# Nanobody variants against a Salmonella enterica cyclic nucleotide-binding domain-containing protein

Target sequence: MSDKLSAAQRDFLQNNIKRQLKTERLNILEFFKEQNSSIVYIETYGADEAFIFYSGDEFKDDFITILSGAAEISEEKNIEKWVKDHVPYIPDRLARCFAWYTIYRHD

Starting nanobody, numbered sequentially like the target: QVQLQESGGGLVQAGGSLRLSCAASGSTSRIIEMGWYRQAPGKEREFVAAITINGATTYRDSVKGRFTISRDNAKNTVYLQMNSLKPEDTAVYYCAAIALVSGSITRYWGQGTQVTVSS

Folding the sequences together gives this model.
Amino acid sequence: MSDKLSAAQRDFLQNNIKRQLKTERLNILEFFKEQNSSIVYIETYGADEAFIFYSGDEFKDDFITILSGAAEISEEKNIEKWVKDHVPYIPDRLARCFAWYTIYRHD
Amino acid sequence: QVQLQESGGGLVQAGGSLRLSCAASGSTSRIIEMGWYRQAPGKEREFVAAITINGATTYRDSVKGRFTISRDNAKNTVYLQMNSLKPEDTAVYYCAAIALVSGSITRYWGQGTQVTVSS
């Protein structure tokens, strides 16, 4: 369920996230969007990965929260529940597809 | 590293109010979000509220309109104003912070403060 960003969209989003996190270096690995919710999979310099959650316009709005890709993913028993608890109004389909993605990512 | 210290918990009658505080110390310039979680006996820890470094707030539906999260940037402190408390709000409340330290994004936890709401 990965959605495609144009080069311009990717640059805008990447710069927005850098500003929000006060970091000079990150790459967008994947982007998932359903209705008014989006999830941006990133890596930071130094090999850390994370998932950034947005509600509304990810190109204008601030992020809701972040889930650490290595530490927190491995500790959470039910990722779908975690996402629904932390991200108001996230569509069920997006929460399920994200939870599924985290399973395959560990392969 | 980030250290978090909660305060302000206690015993209160249903319908009452409490204000929780969480003071952050250590590598606080790298904190990008602070928030509150709670855990009642026999239940999983659950999200309550969060505020980002840019001031955006998010609330669990069951507390929206009753709880307010705020931040005092000068003191690296976040507050949770809890109004119209219900027995169902009884839990240990944990402060949490997300910080980018040494290239890692990590969630740090306080030790918790007990909130007990009697009917």
């Amino acid at each position: 369920m990965s959605d495609k960003l144009s080069a311009a969209q990717r640059d805008f989003l990447q710069n927005n996230i850098k500003r929000q996190l006060k970091t000079e270096r990150l790459n967008i690995l994947e982007f998932f969007k359903e209705q008014n919710s989006s999830i941006v999979y990133i890596e930071t310099y130094g090999a850390d990965e994370a998932f950034i959650f947005y509600s509304g316009d990810e190109f204008k709005d601030d992020f809701i929260t972040i889930l650490s890709g290595a530490a927190e993913i491995s500790e959470e028993k039910n990722i779908e529940k975690w996402v629904k608890d932390h991200v108001p109004y996230i569509p069920d389909r997006l929460a399920r597809c994200f939870a599924w993605y985290t399973i395959y990512r560990h392969d | 590293q980030v250290q978090l210290q909660e305060s302000g918990g206690g015993l209160v009658q249903a319908g009452g109010s409490l204000r929780l505080s969480c003071a952050a110390s250590g590598s606080t310039s790298r904190i990008i979000e602070m928030g509150w979680y709670r855990q009642a006996p026999g239940k999983e820890r659950e999200f309550v509220a969060a505020i980002t470094i840019n001031g955006a707030t998010t609330y669990r539906d069951s507390v929206k309109g009753r709880f307010t999260i705020s931040r005092d940037n000068a003191k690296n402190t976040v507050y949770l104003q809890m109004n119209s408390l219900k027995p169902e709000d009884t839990a240990v409340y944990y402060c949490a912070a997300i910080a980018l330290v040494s290239g890692s994004i990590t969630r740090y936890w306080g030790q918790g403060t007990q909130v007990t709401v009697s009917s």

All structures and effects on binding were computational predictions, not measurements.

## Round 1: T52R and S104G

The T52R and S104G pair was flagged as probably binding far more loosely than the starting design, the first incumbent. T52 had hydrogen-bonded to target D62 and packed against target F63, while S104 had hydrogen-bonded to target D48. The variant could not be placed reliably, and neither mutation could be blamed alone.

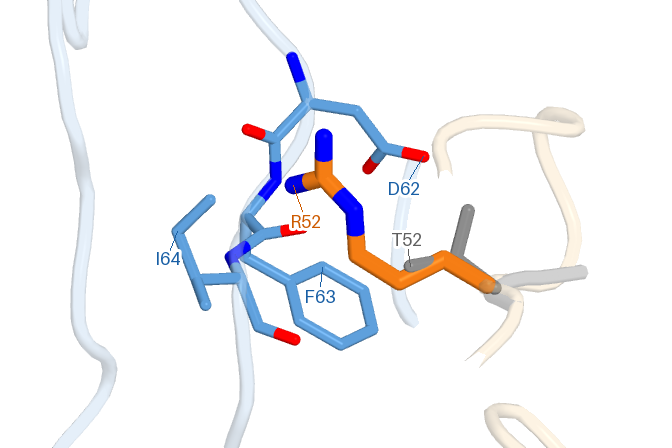
T52R overlaid on the earlier pose, with the old side chain gray, the new one orange and target D62, F63 and I64 blue. Only one of the repeated predictions is pictured each time, with dashes for its possible hydrogen bonds; only those that persist from model to model count as bonds in the text.

## Round 2: T58S

For the binder carrying T58S, predicted association was strongly disfavored relative to the incumbent. In CDR2, T58 had rested against target I64 and P88. Serine lacks threonine's methyl group and may have weakened that packing, although no dependable pose emerged.

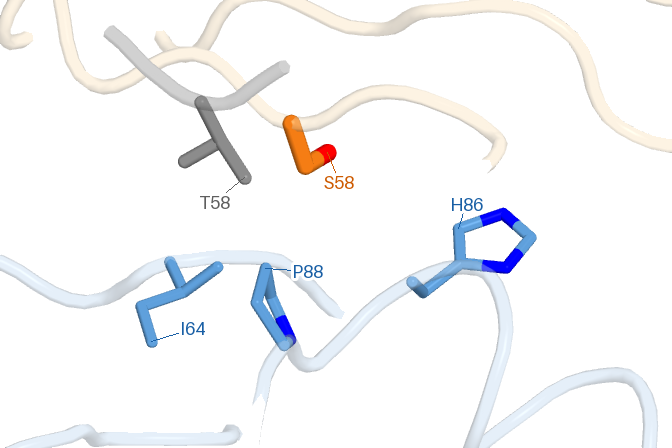
T58S beside target I64, H86 and P88.

## Round 3: I98Y

Per the model, binding after I98Y moved sharply downward from the incumbent. This CDR3 isoleucine had only grazed target T65 and I66. The variant's placement was uncertain, so crowding by the larger ring was only a possible explanation.

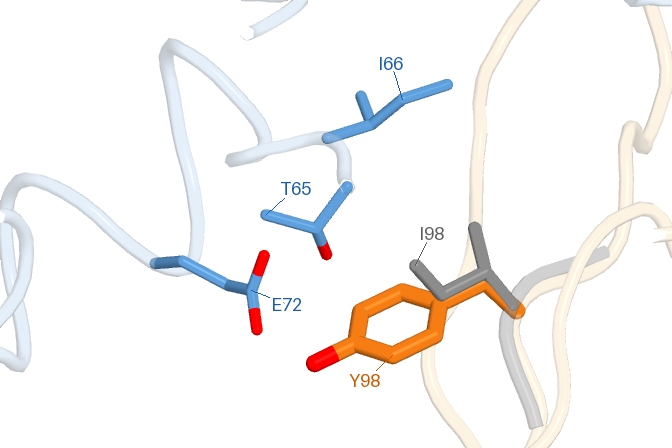
I98Y overlaid on the earlier pose near target T65, I66 and E72.

## Round 4: I105Q

I105Q was flagged as probably much looser than the incumbent. In CDR3, I105 had lightly brushed target T44, D48, A50, I66 and S68. Those marginal contacts did not explain so large a loss, and the variant had no reliable pose.

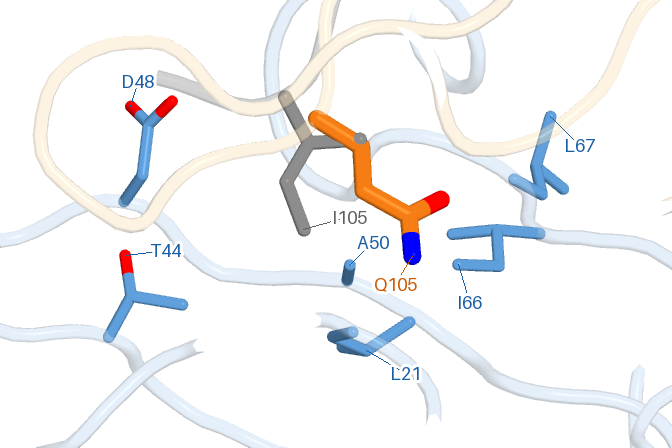
I105Q overlaid on the earlier pose near target T44, D48, A50 and I66.

## Round 5: E33Q and T58S

With E33Q and T58S together, predicted association was favored over the incumbent, and both were carried forward. In CDR1, E33 had packed against target F63 and T65 and hydrogen-bonded to the latter. Q33 kept the F63 contact and bonded instead to the backbone of target I64. Binder S58 touched target I64 but lost P88, while binder I98 gained packing against target I66.

Since T58S alone had fared badly, the gain pointed to E33Q. Glutamine is neutral and can donate a hydrogen bond, which plausibly suited this partly nonpolar site.

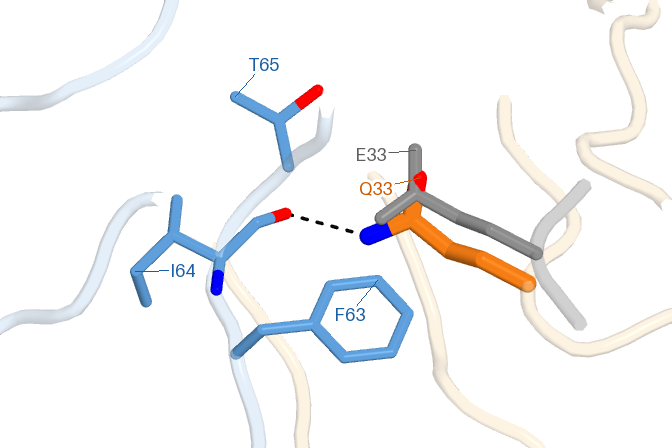
E33Q beside target F63, I64 and T65.

## Round 6: G103F

Modelled binding after G103F moved downward relative to the incumbent. This CDR3 position kept its backbone hydrogen bond to target T44, adding one to target G46 and packing against target R25. However, binder I32 and Q33 shifted from target F63 to I66, and Q33 lost its bond to target I64. That rearrangement may have outweighed the local gains.

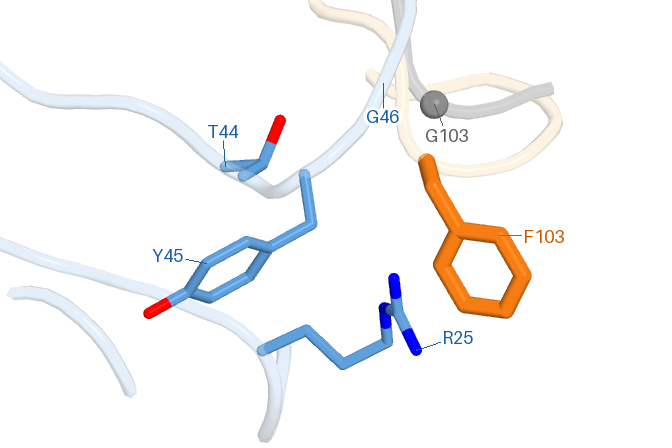
G103F beside target R25, T44 and G46.

## Round 7: R30W

R30W was flagged as probably far looser than the incumbent. In CDR1, R30 had hydrogen-bonded to the backbone of target K22, whereas tryptophan only packed against that residue. Binder Q33 traded target F63 and I64 for T65 and I66, binder T52 lost its bond to target D62, and binder R60 approached the like-charged target K81, suggesting a widespread disturbance.

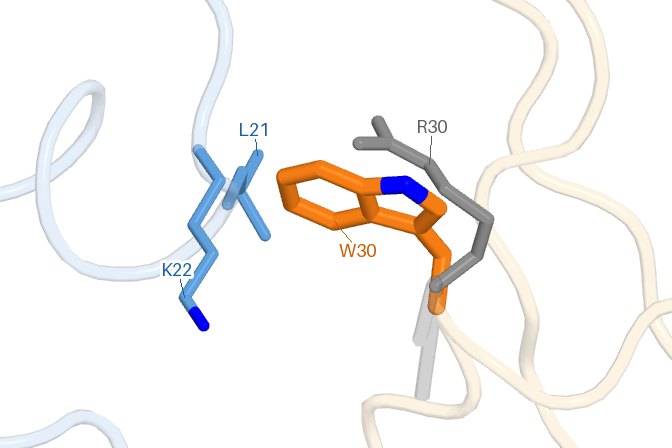
R30W beside target L21 and K22.

## Round 8: Q33G

For the binder carrying Q33G, computed association was heavily disfavored relative to the incumbent. Glycine removed the side chain that had met target F63 and the I64 backbone, and no trustworthy pose remained. This fitted an anchoring role for Q33, though added flexibility could also have contributed.

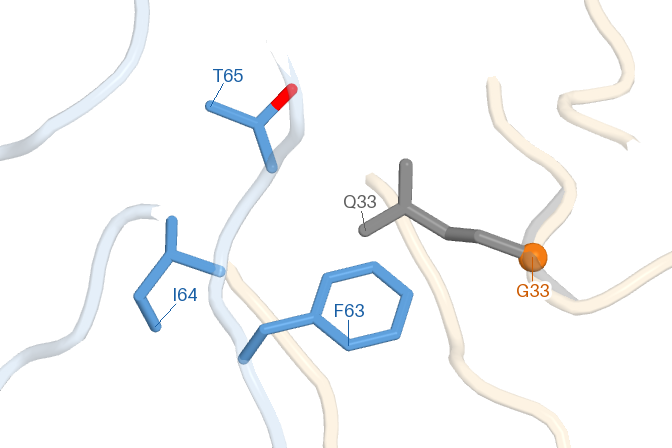
Q33G overlaid on the earlier pose near target F63, I64 and T65.

## Round 9: S29Y and R107N

Per the model, binding after S29Y and R107N fell far below the incumbent. The backbone of S29, in CDR1, had hydrogen-bonded to target K22. R107, in CDR3, had bonded to the target I66 backbone and formed a salt bridge with target E72. Neutral asparagine could not supply that bridge, but the pose was unresolved and neither mutation was tried alone.

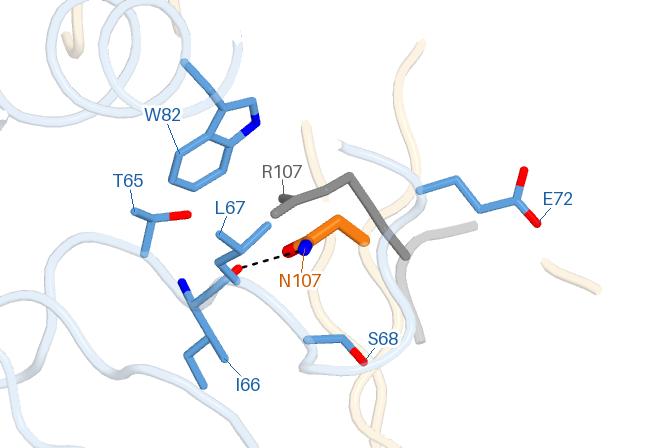
R107N beside target I66, S68 and E72.

## Round 10: I32H

I32H was flagged as probably much looser than the incumbent. Histidine kept this CDR1 position's packing against target L21 and F63 and added hydrogen bonds to the target backbone at Q20 and L21. Yet binder Q33 lost target F63, and binder T52 and A56 lost contacts with target D62. Accommodating the polar ring may have unsettled neighboring interactions.

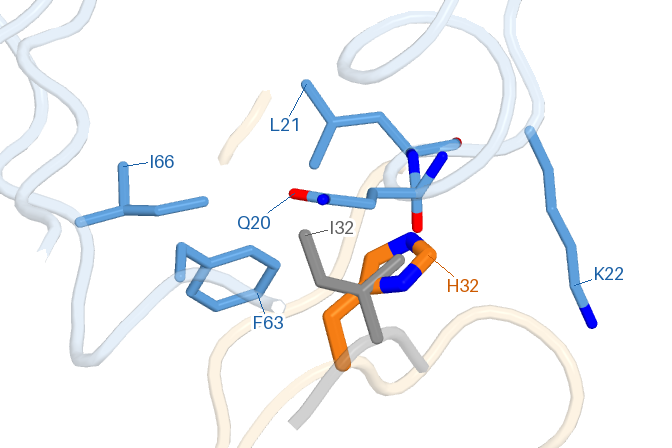
I32H beside target Q20, L21 and F63.

## Round 11: S104K

For the binder carrying S104K, predicted association was favored over the incumbent, and the mutation was retained. Serine's hydrogen bond to target D48 gave way to lysine packing against it, and the backbone of binder I105 gained a bond to the same aspartate. A positive charge near this acidic residue may also have helped, although no salt bridge appeared.

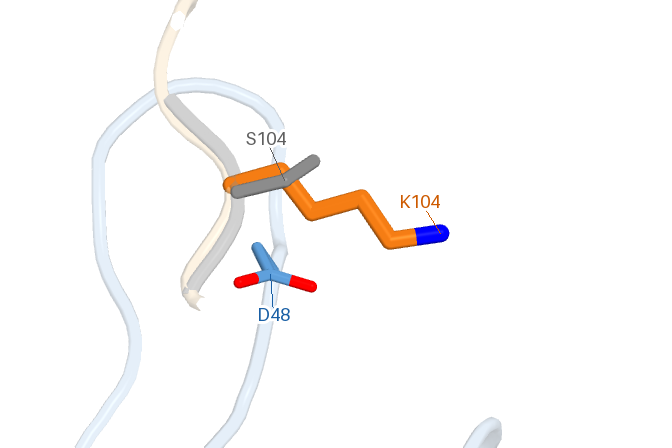
S104K beside target D48.

## Round 12: L100F

Computed binding after L100F moved downward from the new incumbent. In CDR3, leucine had packed against target T23, and phenylalanine also reached target L21 and T44. The broader contacts did not account for the decline.

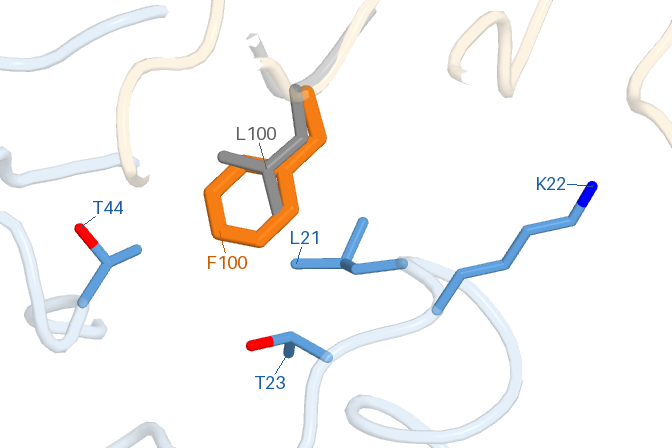
L100F beside target L21, T23 and T44.

## Round 13: R30Y

R30Y was flagged as probably looser than the incumbent. Tyrosine made no lasting target contact, and binder Q33 lost target F63, although binder K64 gained a hydrogen bond to target Y89. Both aromatic replacements of R30 had forfeited the bond to the target K22 backbone, suggesting that arginine's long, flexible donor mattered.

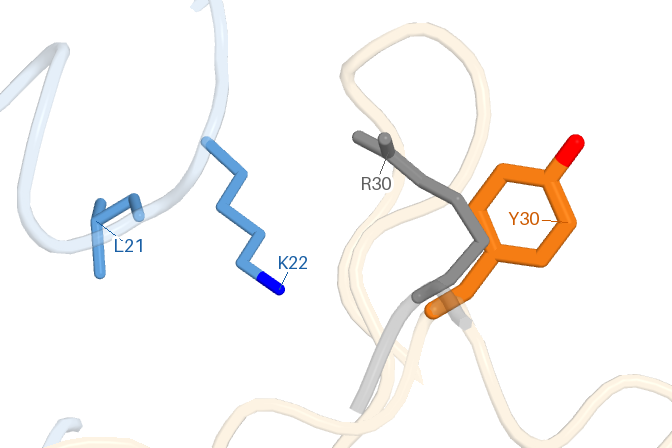
R30Y beside target L21 and K22.

## Round 14: Q33N and N54R

With Q33N and N54R, modelled association was strongly disfavored relative to the incumbent. N33 preserved glutamine's contacts. In CDR2, R54 replaced a hydrogen bond to target D62 with a salt bridge but also pressed against target R19. Repulsion between the arginines was a plausible cause, though the shorter side chain at binder position 33 could not be excluded.

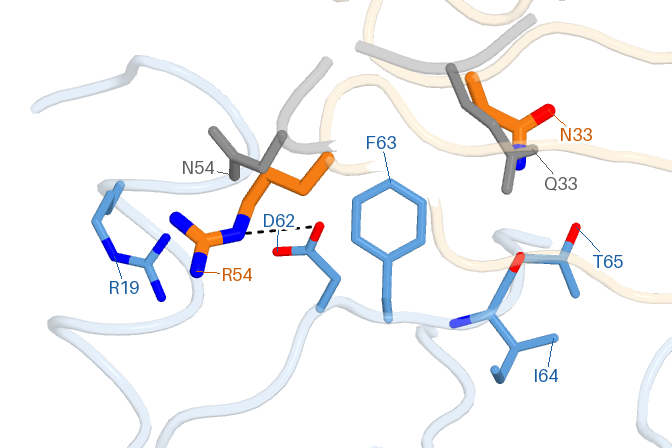
N54R and Q33N beside target R19, D62, F63 and I64.

## Round 15: L100A

Per the model, binding after L100A dropped below the incumbent. Alanine lost the packing against target T23 and only skimmed target L21. Binder I53 also lost target K22, while binder S58 gained target P88. With both larger and smaller replacements disfavored, leucine appeared well sized for this site.

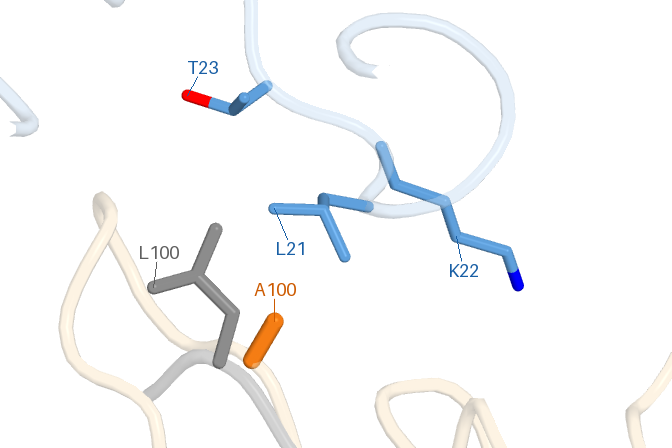
L100A beside target L21, K22 and T23.

## Round 16: I32M

I32M was flagged as probably far looser than the incumbent. Methionine kept target L21 but exchanged F63 for I66. Binder S29, L100 and G103 lost contacts with target K22, T23 and T44, respectively, while the binder I105 backbone gained a bond to target S68. Together with I32H, this suggested that isoleucine's compact, branched shape mattered beyond hydrophobicity.

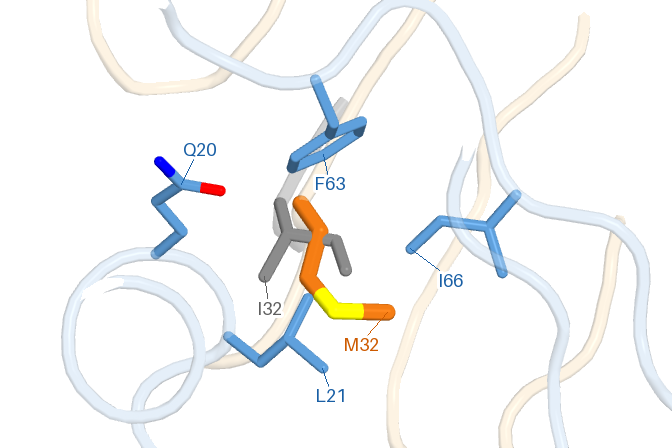
I32M beside target L21, F63 and I66.

## Round 17: S58T

For the binder carrying S58T, predicted association was favored over the incumbent, and this return to the starting residue was kept. Threonine packed against both target I64 and P88, where serine had reached only I64. As in round 2, the methyl group appeared useful.

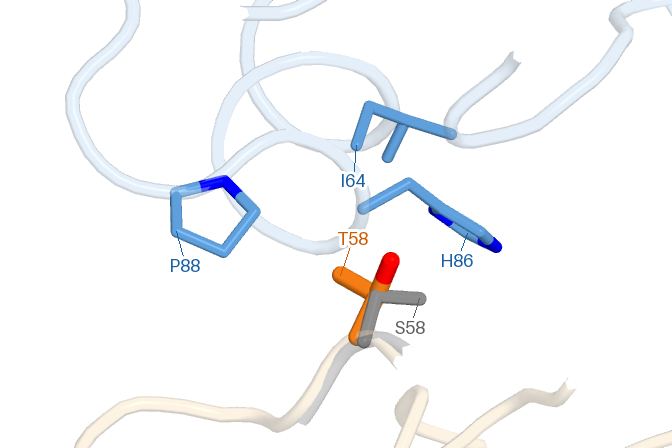
S58T beside target I64, H86 and P88.

## Final design: E33Q and S104K

The best design differed from the start by E33Q and S104K and ranked far above it in predicted binding.

Final sequence: QVQLQESGGGLVQAGGSLRLSCAASGSTSRIIQMGWYRQAPGKEREFVAAITINGATTYRDSVKGRFTISRDNAKNTVYLQMNSLKPEDTAVYYCAAIALVSGKITRYWGQGTQVTVSS

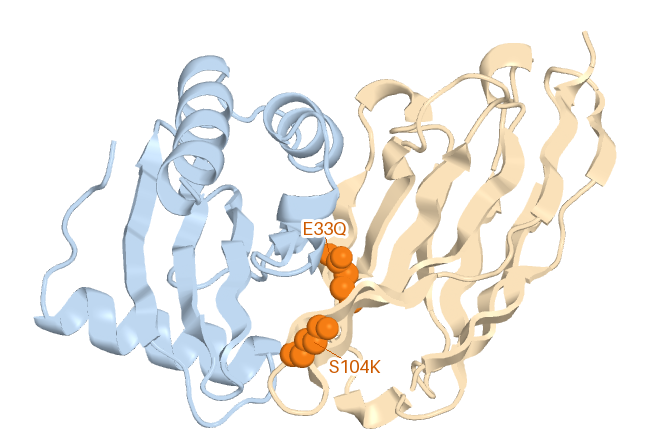
The final complex, with the target pale blue, the binder pale orange and the side chains changed by E33Q and S104K as orange spheres.

## What the predictions favored

Around target L21, F63 and I64, the predictions favored branched, nonpolar I32 and neutral Q33 on the binder. They also preferred T58 against target I64 and P88, medium-sized L100 against target T23, R30 donating to the target K22 backbone, and K104 beside target D48. Binder I98, G103 and I105 each outperformed the one replacement tried.

Small polar T52 and N54 met target D62, and positive R107 met target E72, although these were changed only in double mutants. In the framework, untested Y37 and F47 packed against target H86, while E44 and R60 formed salt bridges with target K81 and D85.

The predictions argued against aromatic replacements at binder positions 30, 32, 98, 100 and 103, against trimming side chains at 33, 58 and 100, and tentatively against positive charge near target R19. Extra local contacts did not pay off when the packing of binder I32 or Q33 against target F63 was lost.